# Design review: a minibinder against a VOC domain-containing protein

The target is a VOC domain-containing protein, and the binder is a helical minibinder of 94 residues. All structures and binding outcomes described here come from computation, not from experiment.

Target sequence: MSFSENRRIALVTLVVDNYDRAKAFYCDVLGFECLSDKPLDDGKRWVVVKPQGAEGGALLLAEADGEQQRLAIGNQTGGRVGFFLHTDDFARDYETMIARGVHFLEEPRHEVYGSVAVFADPYGNRWDLLQPRG

Starting design: DELERRLRRALEESTDADLEIIERYLDRARGMDLSEQVRALARTYRSIDDEESKRRFARFQSAHVMLVILGGREGREAIRRIFERVAGRKLRRR

Backbone model:
Amino acid sequence: MSFSENRRIALVTLVVDNYDRAKAFYCDVLGFECLSDKPLDDGKRWVVVKPQGAEGGALLLAEADGEQQRLAIGNQTGGRVGFFLHTDDFARDYETMIARGVHFLEEPRHEVYGSVAVFADPYGNRWDLLQPRG
Amino acid sequence: DELERRLRRALEESTDADLEIIERYLDRARGMDLSEQVRALARTYRSIDDEESKRRFARFQSAHVMLVILGGREGREAIRRIFERVAGRKLRRR
């Protein structure tokens, strides 16, 4: 018994304080494209953002609903790096992100597994910008 | 609050030449939306030749961008108020 070989993780939810503020960071600052932004019931929206032209999954931006979800903003992983942005040109993307005002928490590191630097979104969610070893 | 402290620290670490660059940007940025501001900041960053000045500017711009995103109009007002207080310079109001 086996599974299909065409499965993928399509979306990961990012809990945010406001759809438009989160879009502003991910699209206007980080350069992701907004694949969808459609109304749902009860004032909720279906907001999906993804790096331009990239394979892989996308982020679902979800406004926190209730106190439990609000407490999760910026804390979905307890402070660990929870998100990984793959690049094929670390130096160019690092410089571009700096030039666009992205907050990096460290200087670039060049490890055996690749070039990496941790950055934060406005909520404190930690991301790796990572170019895997060639 | 923490972002405002970060902005203040970045400005306190800035040289007079850095503050002049920031002042010119802030005067141009009146009326810009976030997307326009991000592009203007990027152009400013790239125009700086000295690597240490670039690093100091990057600390200002990251705090600035976060304050605009999280604070909206109030964040924009805070940036200008903090600049005037720390740099001892007056920005254009209109």
């Amino acid at each position: 018994m086996s599974f299909s070989e065409n499965r993928r993780i399509a979306l990961v939810t990012l809990v945010v304080d406001n759809y438009d503020r989160a879009k502003a960071f991910y699209c206007d600052v980080l350069g992701f494209e907004c694949l969808s932004d459609k109304p749902l019931d009860d004032g909720k929206r279906w907001v999906v953002v993804k790096p331009q032209g990239a394979e892989g999954g996308a982020l679902l931006l979800a406004e926190a609903d209730g106190e439990q979800q609000r407490l999760a903003i910026g804390n979905q992983t307890g402070g660990r790096v929870g998100f990984f942005l793959h690049t094929d040109d670390f130096a160019r993307d690092y410089e571009t992100m700096i030039a666009r005002g992205v907050h990096f928490l460290e200087e670039p590191r060049h490890e055996v597994y690749g070039s990496v630097a941790v950055f934060a979104d406005p909520y404190g969610n930690r991301w790796d910008l990572l170019q895997p070893r060639g | 609050d923490e972002l405002e402290r970060r902005l203040r620290r970045a400005l306190e670490e800035s040289t007079d030449a850095d503050l002049e660059i920031i002042e010119r940007y802030l005067d141009r940025a009146r009326g810009m939306d976030l997307s326009e501001q991000v592009r203007a900041l990027a152009r400013t960053y790239r125009s700086i030749d000295d690597e240490e000045s670039k690093r100091r500017f990057a600390r200002f711009q990251s705090a600035h961008v976060m304050l605009v995103i999280l604070g909206g109009r109030e964040g924009r007002e805070a940036i200008r108020r903090i600049f005037e207080r720390v740099a001892g310079r007056k920005l254009r109001r209109r």

The starting design sits on the target mainly through helices 3 and 4. On helix 3, Leu34 rests against the target's Ala24, while Val38, Ala42 and Tyr45 follow the target helix that ends in Ile98, Ala99 and Arg100. On helix 4, Lys54 forms a salt bridge with the target's Glu95, Gln61 and Ser62 lie along its Gly101–His103 loop, and Met66, Ile69 and Leu70 cover a patch formed by its Arg21, Phe25 and Pro122. From helix 1, Arg6 hydrogen-bonds to the target's His103.

Each candidate carries one or two binder substitutions and is compared with the parent sequence, the best design up to that point.

## Helices 3 and 4 across the site

Our model estimates that L70M boosts binding. Leu70, on helix 4, touches only the target's Pro122, whereas methionine also reaches Arg21 and Tyr123. Its longer, flexible side chain probably covers this patch more fully. L70M enters the parent sequence.

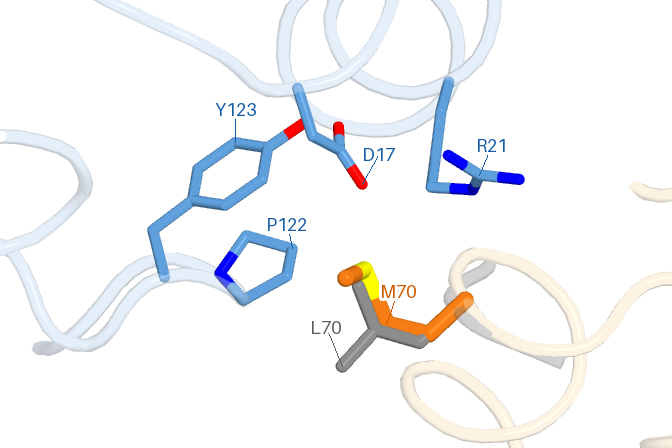
L70M beside the target's Asp17, Arg21, Pro122 and Tyr123, with the old side chain in gray, the new one in orange and target residues in blue. Here and below, any dashes link polar atoms that lie close in one sampled model; the text follows the consensus of the predictions, so the two can differ.

Were the binder to take on Q61A and I69V, both on helix 4, the predicted result would be a large improvement in binding. Gln61 hydrogen-bonds to the backbone of the target's Ala99 and lies against Gly101; alanine only grazes Gly101. Val69 keeps isoleucine's backbone hydrogen bond to the target's Arg21 and its contact with Pro122, but gives up packing against Arg21 and Phe25. On helix 3, Ser35 and Val38 newly meet the target's Asp28 and Val29. Smaller side chains may let the binder settle more closely, though neither can be credited alone. Both are carried forward.

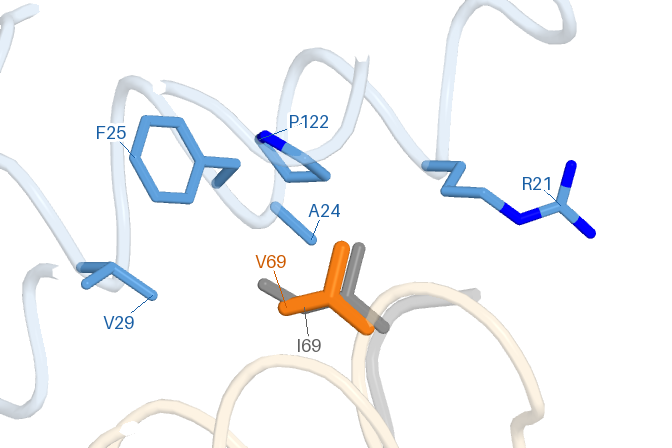
I69V with the target's Arg21, Ala24, Phe25, Val29 and Pro122.

When V38Y is modeled, the complex is strongly destabilized. Val38, on helix 3, fits against the target's Val29 and Arg100, and with tyrosine the binder finds no reliable placement. The ring is probably too large for the space between the two target helices.

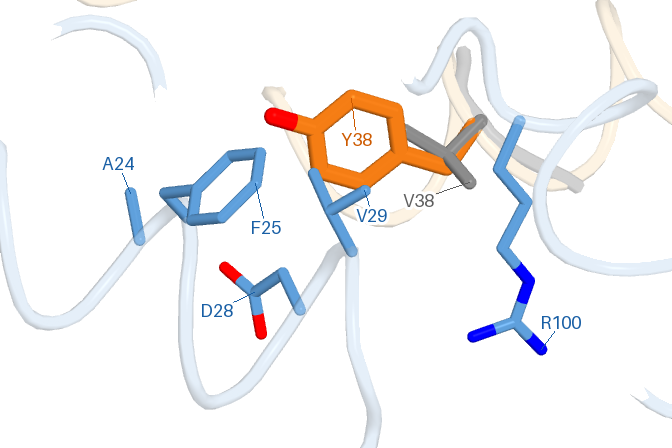
V38Y with the target's Ala24, Phe25, Asp28, Val29 and Arg100.

The next candidate pairs L41F with A61E and is predicted to bind far more loosely than the parent sequence. Leu41 on helix 3 and Ala61 on helix 4 only brush the target's Ala99 and Gly101, respectively. The candidate has no dependable bound structure, so added bulk or a charge against the target's backbone are only possible causes.

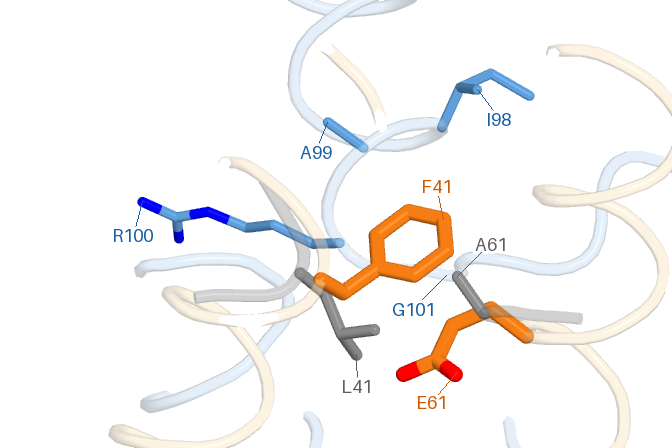
L41F and A61E near the target's Ile98, Ala99, Arg100 and Gly101.

Together, V69I and M70Q compromise predicted affinity. Isoleucine regains packing against the target's Arg21 and Phe25 but loses Pro122. Gln70 hardly reaches Arg21 and Pro122 and leaves Tyr123, and both positions lose their backbone hydrogen bonds to Arg21. A polar amide may be a poor replacement for methionine here, although the pair does not separate the two effects.

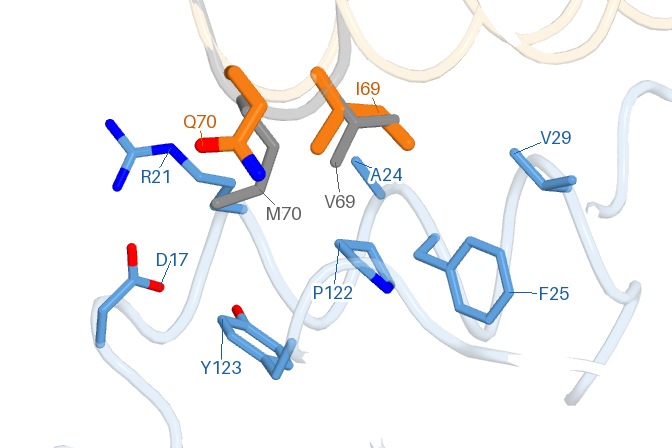
V69I and M70Q with the target's Arg21, Phe25, Pro122 and Tyr123.

## Along the Ala99–His103 segment and its surroundings

Our model estimates that V65T with M66Y, on helix 4, improves binding. Met66 touches only the target's Pro122 in this parent sequence. Tyrosine packs against Phe25, Val102, His103, Asp121 and Pro122, and hydrogen-bonds to the backbones of His103 and Ala120. Thr65 keeps valine's contact with the target's Val29, adds Gly101 and hydrogen-bonds to the backbone of Arg100. Both new side chains appear to suit a surface that mixes nonpolar patches with exposed backbone.

Elsewhere, the binder's Leu41 gains the target's Arg100, and its Arg46 gains a salt bridge to Glu95 and a hydrogen bond to Thr96. Val38 loses Val29, and Val69 loses its bond to Arg21. Both substitutions join the parent sequence.

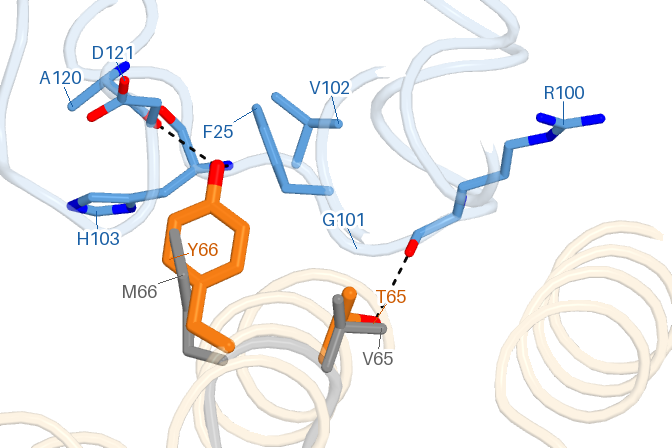
M66Y and V65T with the target's Phe25, Arg100, Gly101, Val102, His103, Ala120 and Asp121.

Were the binder to take on L41I, we would expect essentially no change in binding. Both isomers rest against the target's Arg100, so the branching seems unimportant. Leu41 stays.

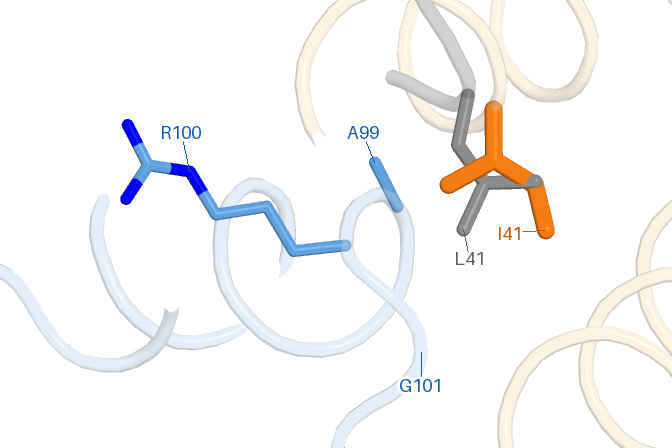
L41I beside the target's Ala99, Arg100 and Gly101.

When R6E and A61I are modeled together, the complex is greatly destabilized. Glu6 loses arginine's hydrogen bond to the target's His103 and most of its packing there. Ile61 presses on Gly101, which alanine only skims. Despite new hydrogen bonds from the binder's Tyr45 and Val69, helix 3 loses the Ala42 backbone bond to the target's Ala99, the Leu41 contact with Arg100 and the Arg46 salt bridge. The branched side chain may be wedging the binder away, but R6E could contribute too.

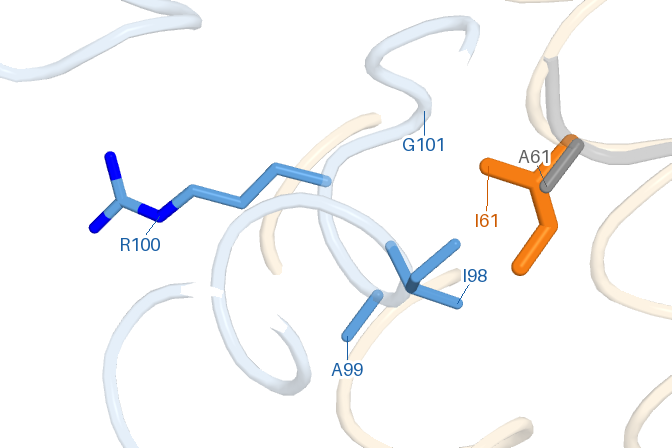
A61I with the target's Ile98, Ala99, Arg100 and Gly101.

A61M is evaluated by itself, and the resulting binder is predicted to be looser than the parent sequence. Methionine packs against the target's Ile98 and Ala99, making more contact than alanine. However, the binder's Leu41 leaves the target's Arg100, and Arg46 leaves Glu95 and Thr96. This single substitution suggests that bulk at position 61 costs more along helix 3 than it gains locally.

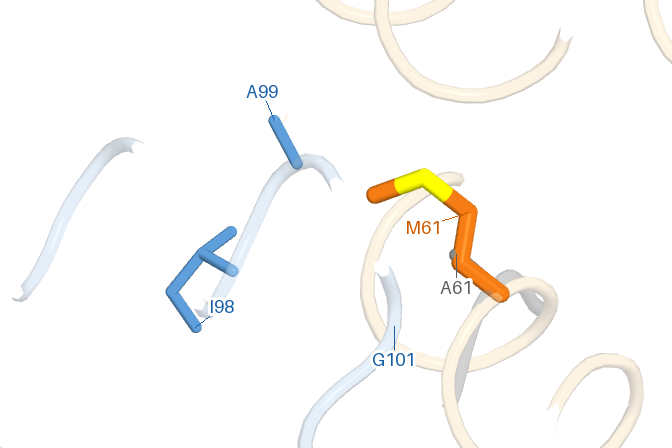
A61M with the target's Ile98, Ala99 and Gly101.

## The Arg21–Val29 helix and the Pro122 loop

The L34F and M70L pair spares predicted affinity. Phe34, on helix 3, meets the same target residues as leucine: Ala24, Asp28 and Val29. Leu70 keeps the target's Pro122 and Tyr123 but loses Arg21, with small shifts in the packing of binder residues 65, 66 and 69. Methionine's earlier advantage may be smaller in this setting, or Phe34 may offset its loss. Neither substitution is kept.

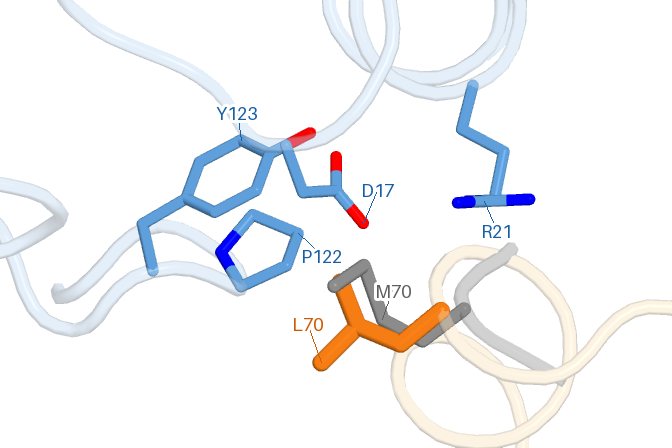
M70L with the target's Asp17, Arg21, Pro122 and Tyr123.

Our model estimates that L41E with Y66F sharply diminishes binding, and it cannot place the binder with confidence. Phenylalanine lacks the hydroxyl that Tyr66 can offer to the target's backbone at His103 and Ala120. Glutamate puts a charge where Leu41 packs against the target's Arg100. The missing hydroxyl is a plausible cause, but it is not tested alone.

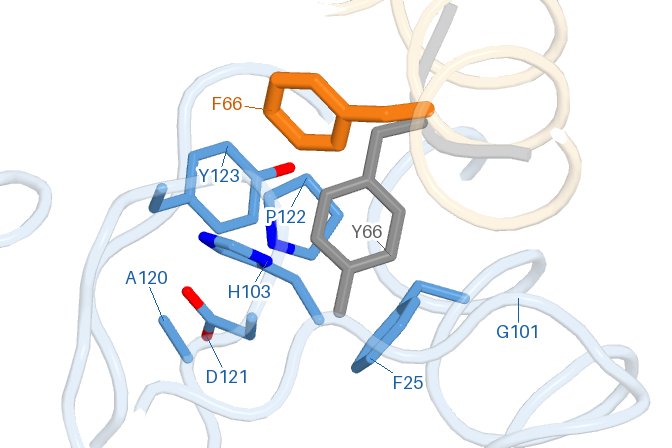
Y66F, with the variant laid onto the earlier design's pose, among the target's Phe25, His103, Ala120, Asp121 and Pro122.

Were the binder to take on V38E and M70E, the predicted result would be a large loss of binding. Glu38 retains valine's contact with the target's Arg100 and adds Val29, but forms no salt bridge. Glu70 loses the target's Tyr123 and scarcely meets Arg21 or Pro122. The binder's Ser62 gains a hydrogen bond to the Gly101 backbone, while helix 3 loses its backbone bond to Ala99 and its hold on Glu95. Nearby arginines apparently do not make these packing sites good places for an acid.

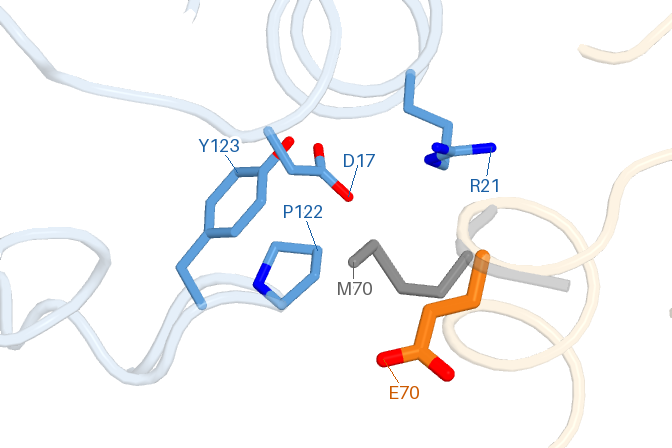
M70E with the target's Asp17, Arg21, Pro122 and Tyr123.

When T65D and M70W are modeled, the complex is severely destabilized, and no convincing bound arrangement emerges. Aspartate cannot donate a hydrogen bond to the target's Arg100 backbone as threonine can, and it brings a charge next to Val29. Tryptophan may be too bulky for methionine's place by the target's Arg21, Pro122 and Tyr123. Either could account for the loss.

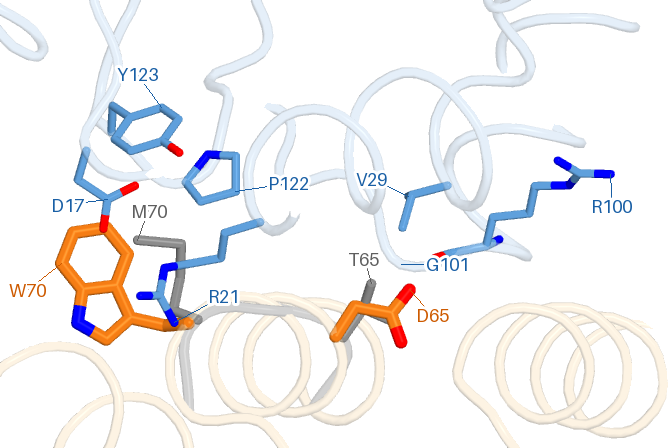
M70W and T65D with the target's Arg21, Val29, Arg100, Gly101, Pro122 and Tyr123.

## Around His103 and the two target helices

The candidate carrying S62F is predicted to bind about as tightly as the parent sequence. Phenylalanine, like serine, lies against the target's His103. The binder's Arg6 loses its contacts with that histidine, and Tyr45 leaves Glu95. The ring may simply replace what Arg6 provides. Ser62 stays.

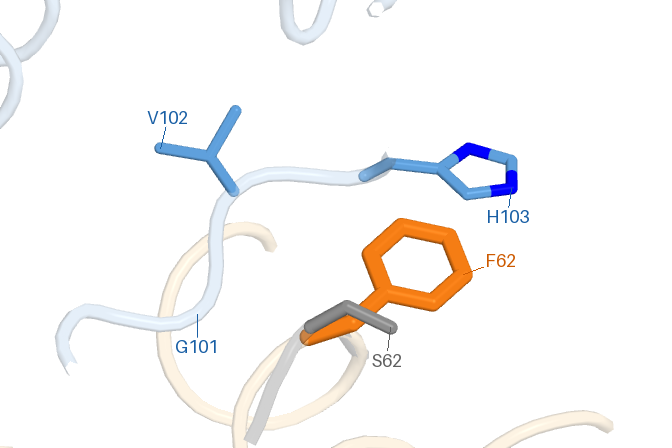
S62F beside the target's Gly101, Val102 and His103.

Combining L41S and A42S leaves predicted affinity about the same. Ser41 trades leucine's packing against the target's Arg100 for a hydrogen bond to the Ala99 backbone. Ser42 keeps alanine's packing and backbone-to-backbone bond with Ala99. The binder's Ser35 gains a hydrogen bond to the target's Asp28, while Arg46 loses Glu95 and Thr96. The exchanges seem to balance, and the pair is not adopted.

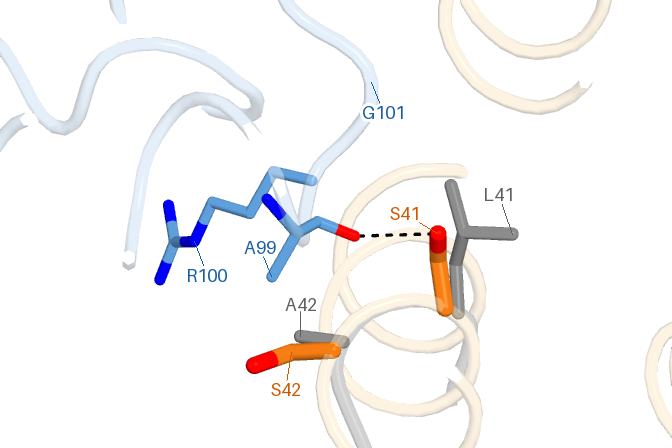
L41S and A42S with the target's Ala99, Arg100 and Gly101.

Our model estimates that A58V, on helix 4, does not appreciably change binding. Valine packs against the target's Ile98, which alanine barely reaches, but the binder's Arg46 loses its salt bridge to Glu95. The extra nonpolar contact brings no net benefit, and Ala58 remains.

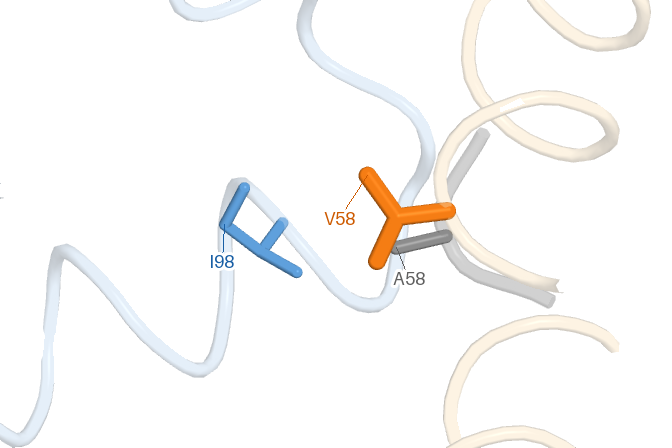
A58V beside the target's Ile98.

Were the binder to take on Y45F, predicted binding would hold steady. Either ring lies across the target's Glu95, Ile98 and Ala99, which suggests that the ring does the work and the hydroxyl is dispensable. The parent sequence keeps Tyr45.

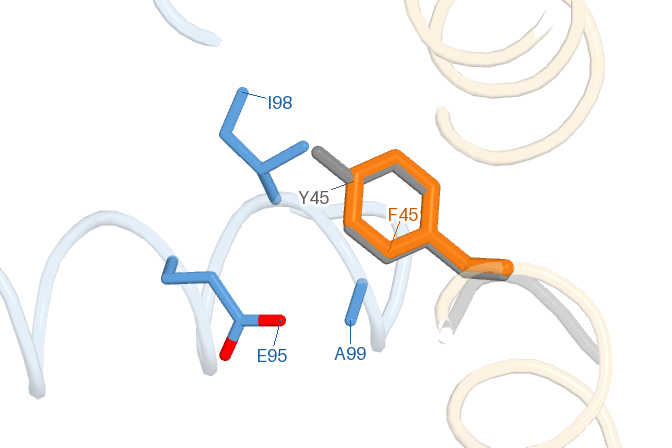
Y45F with the target's Glu95, Ile98 and Ala99.

When L41K and V69Y are modeled, the complex is largely unaffected. Lys41 only grazes the target's Ala99 and Arg100, giving up leucine's packing. Val69 makes only glancing contacts in this parent sequence, whereas tyrosine covers the target's Ala24, Phe25, Asp28 and Val29 and hydrogen-bonds to Asp28. The binder's Leu34 loses Ala24 and Asp28, so Tyr69 seems to take over surface already in use. At the target's Glu95, a Tyr45 hydrogen bond appears and the Arg46 salt bridge goes. The pair is not carried forward.

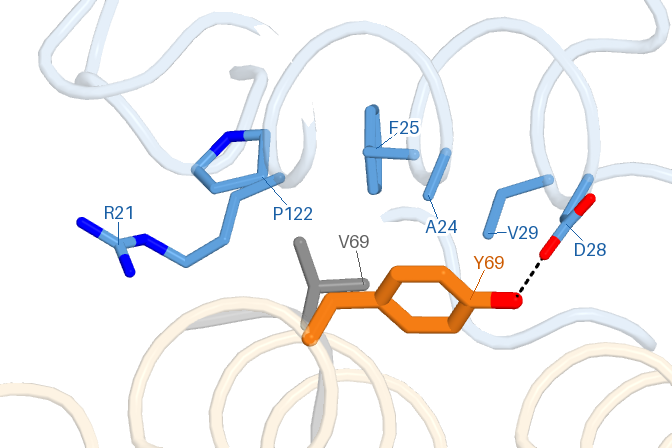
V69Y with the target's Arg21, Ala24, Phe25, Asp28, Val29 and Pro122.

The candidate combining R6L and A61M is predicted to bind much more loosely than the parent sequence. Leu6 makes no lasting contact with the target, leaving His103 without arginine's hydrogen bond. Met61 packs against the target's Ala99, and helix 3 loses contacts with Glu95, Thr96 and Arg100. The drop exceeds that for A61M alone, suggesting that Arg6 contributes, at least alongside Met61.

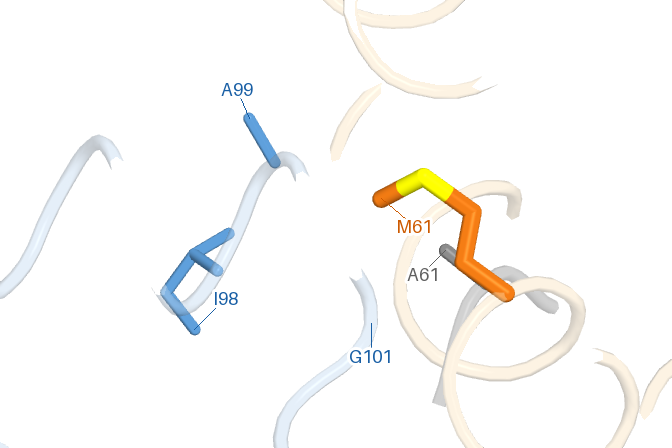
A61M with the target's Ile98, Ala99 and Gly101.

## What the target wants from a binder

The best design overall is the parent sequence carrying Q61A, V65T, M66Y, I69V and L70M. It has a confidently modeled interface and is predicted to bind far better than the starting design.

Final design: DELERRLRRALEESTDADLEIIERYLDRARGMDLSEQVRALARTYRSIDDEESKRRFARFASAHTYLVVMGGREGREAIRRIFERVAGRKLRRR

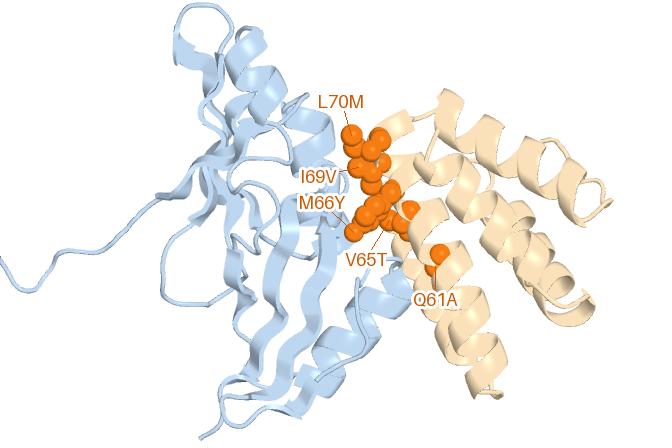
The whole final complex, with the target in pale blue, the binder in pale orange and the side chains that differ from the start as orange spheres.

On helix 4, the predictions favor Tyr66 against the target's Phe25 and Pro122, bonded to the backbone at His103 and Ala120, together with Thr65 bonded to the Arg100 backbone. Their benefit is seen only as a pair. Position 70 suits a medium-sized nonpolar side chain, methionine or possibly leucine, over the target's Pro122 and Tyr123. Position 61 does best as alanine, since every larger residue tried there belongs to a design predicted to bind less well.

On helix 3, the predictions favor a compact valine at 38, a small residue at 42 that keeps the backbone bond to the target's Ala99, and an aromatic ring at 45. Arg6 on helix 1 is worth keeping near the target's His103, although S62F displaces it at no predicted cost. Binder positions 34, 41, 58, 62 and 69 accept some variation, and the Arg46 salt bridge can be lost without a net penalty.

The clearest things to avoid are tyrosine at 38 and bulk at 61. Acidic residues at 6, 38, 41, 61, 65 or 70, glutamine or tryptophan at 70, and phenylalanine at 66 all accompany predicted losses, though only in paired substitutions. Overall, the predictions favor side chains that pack closely and bond to the target's exposed backbone while leaving both binder helices seated.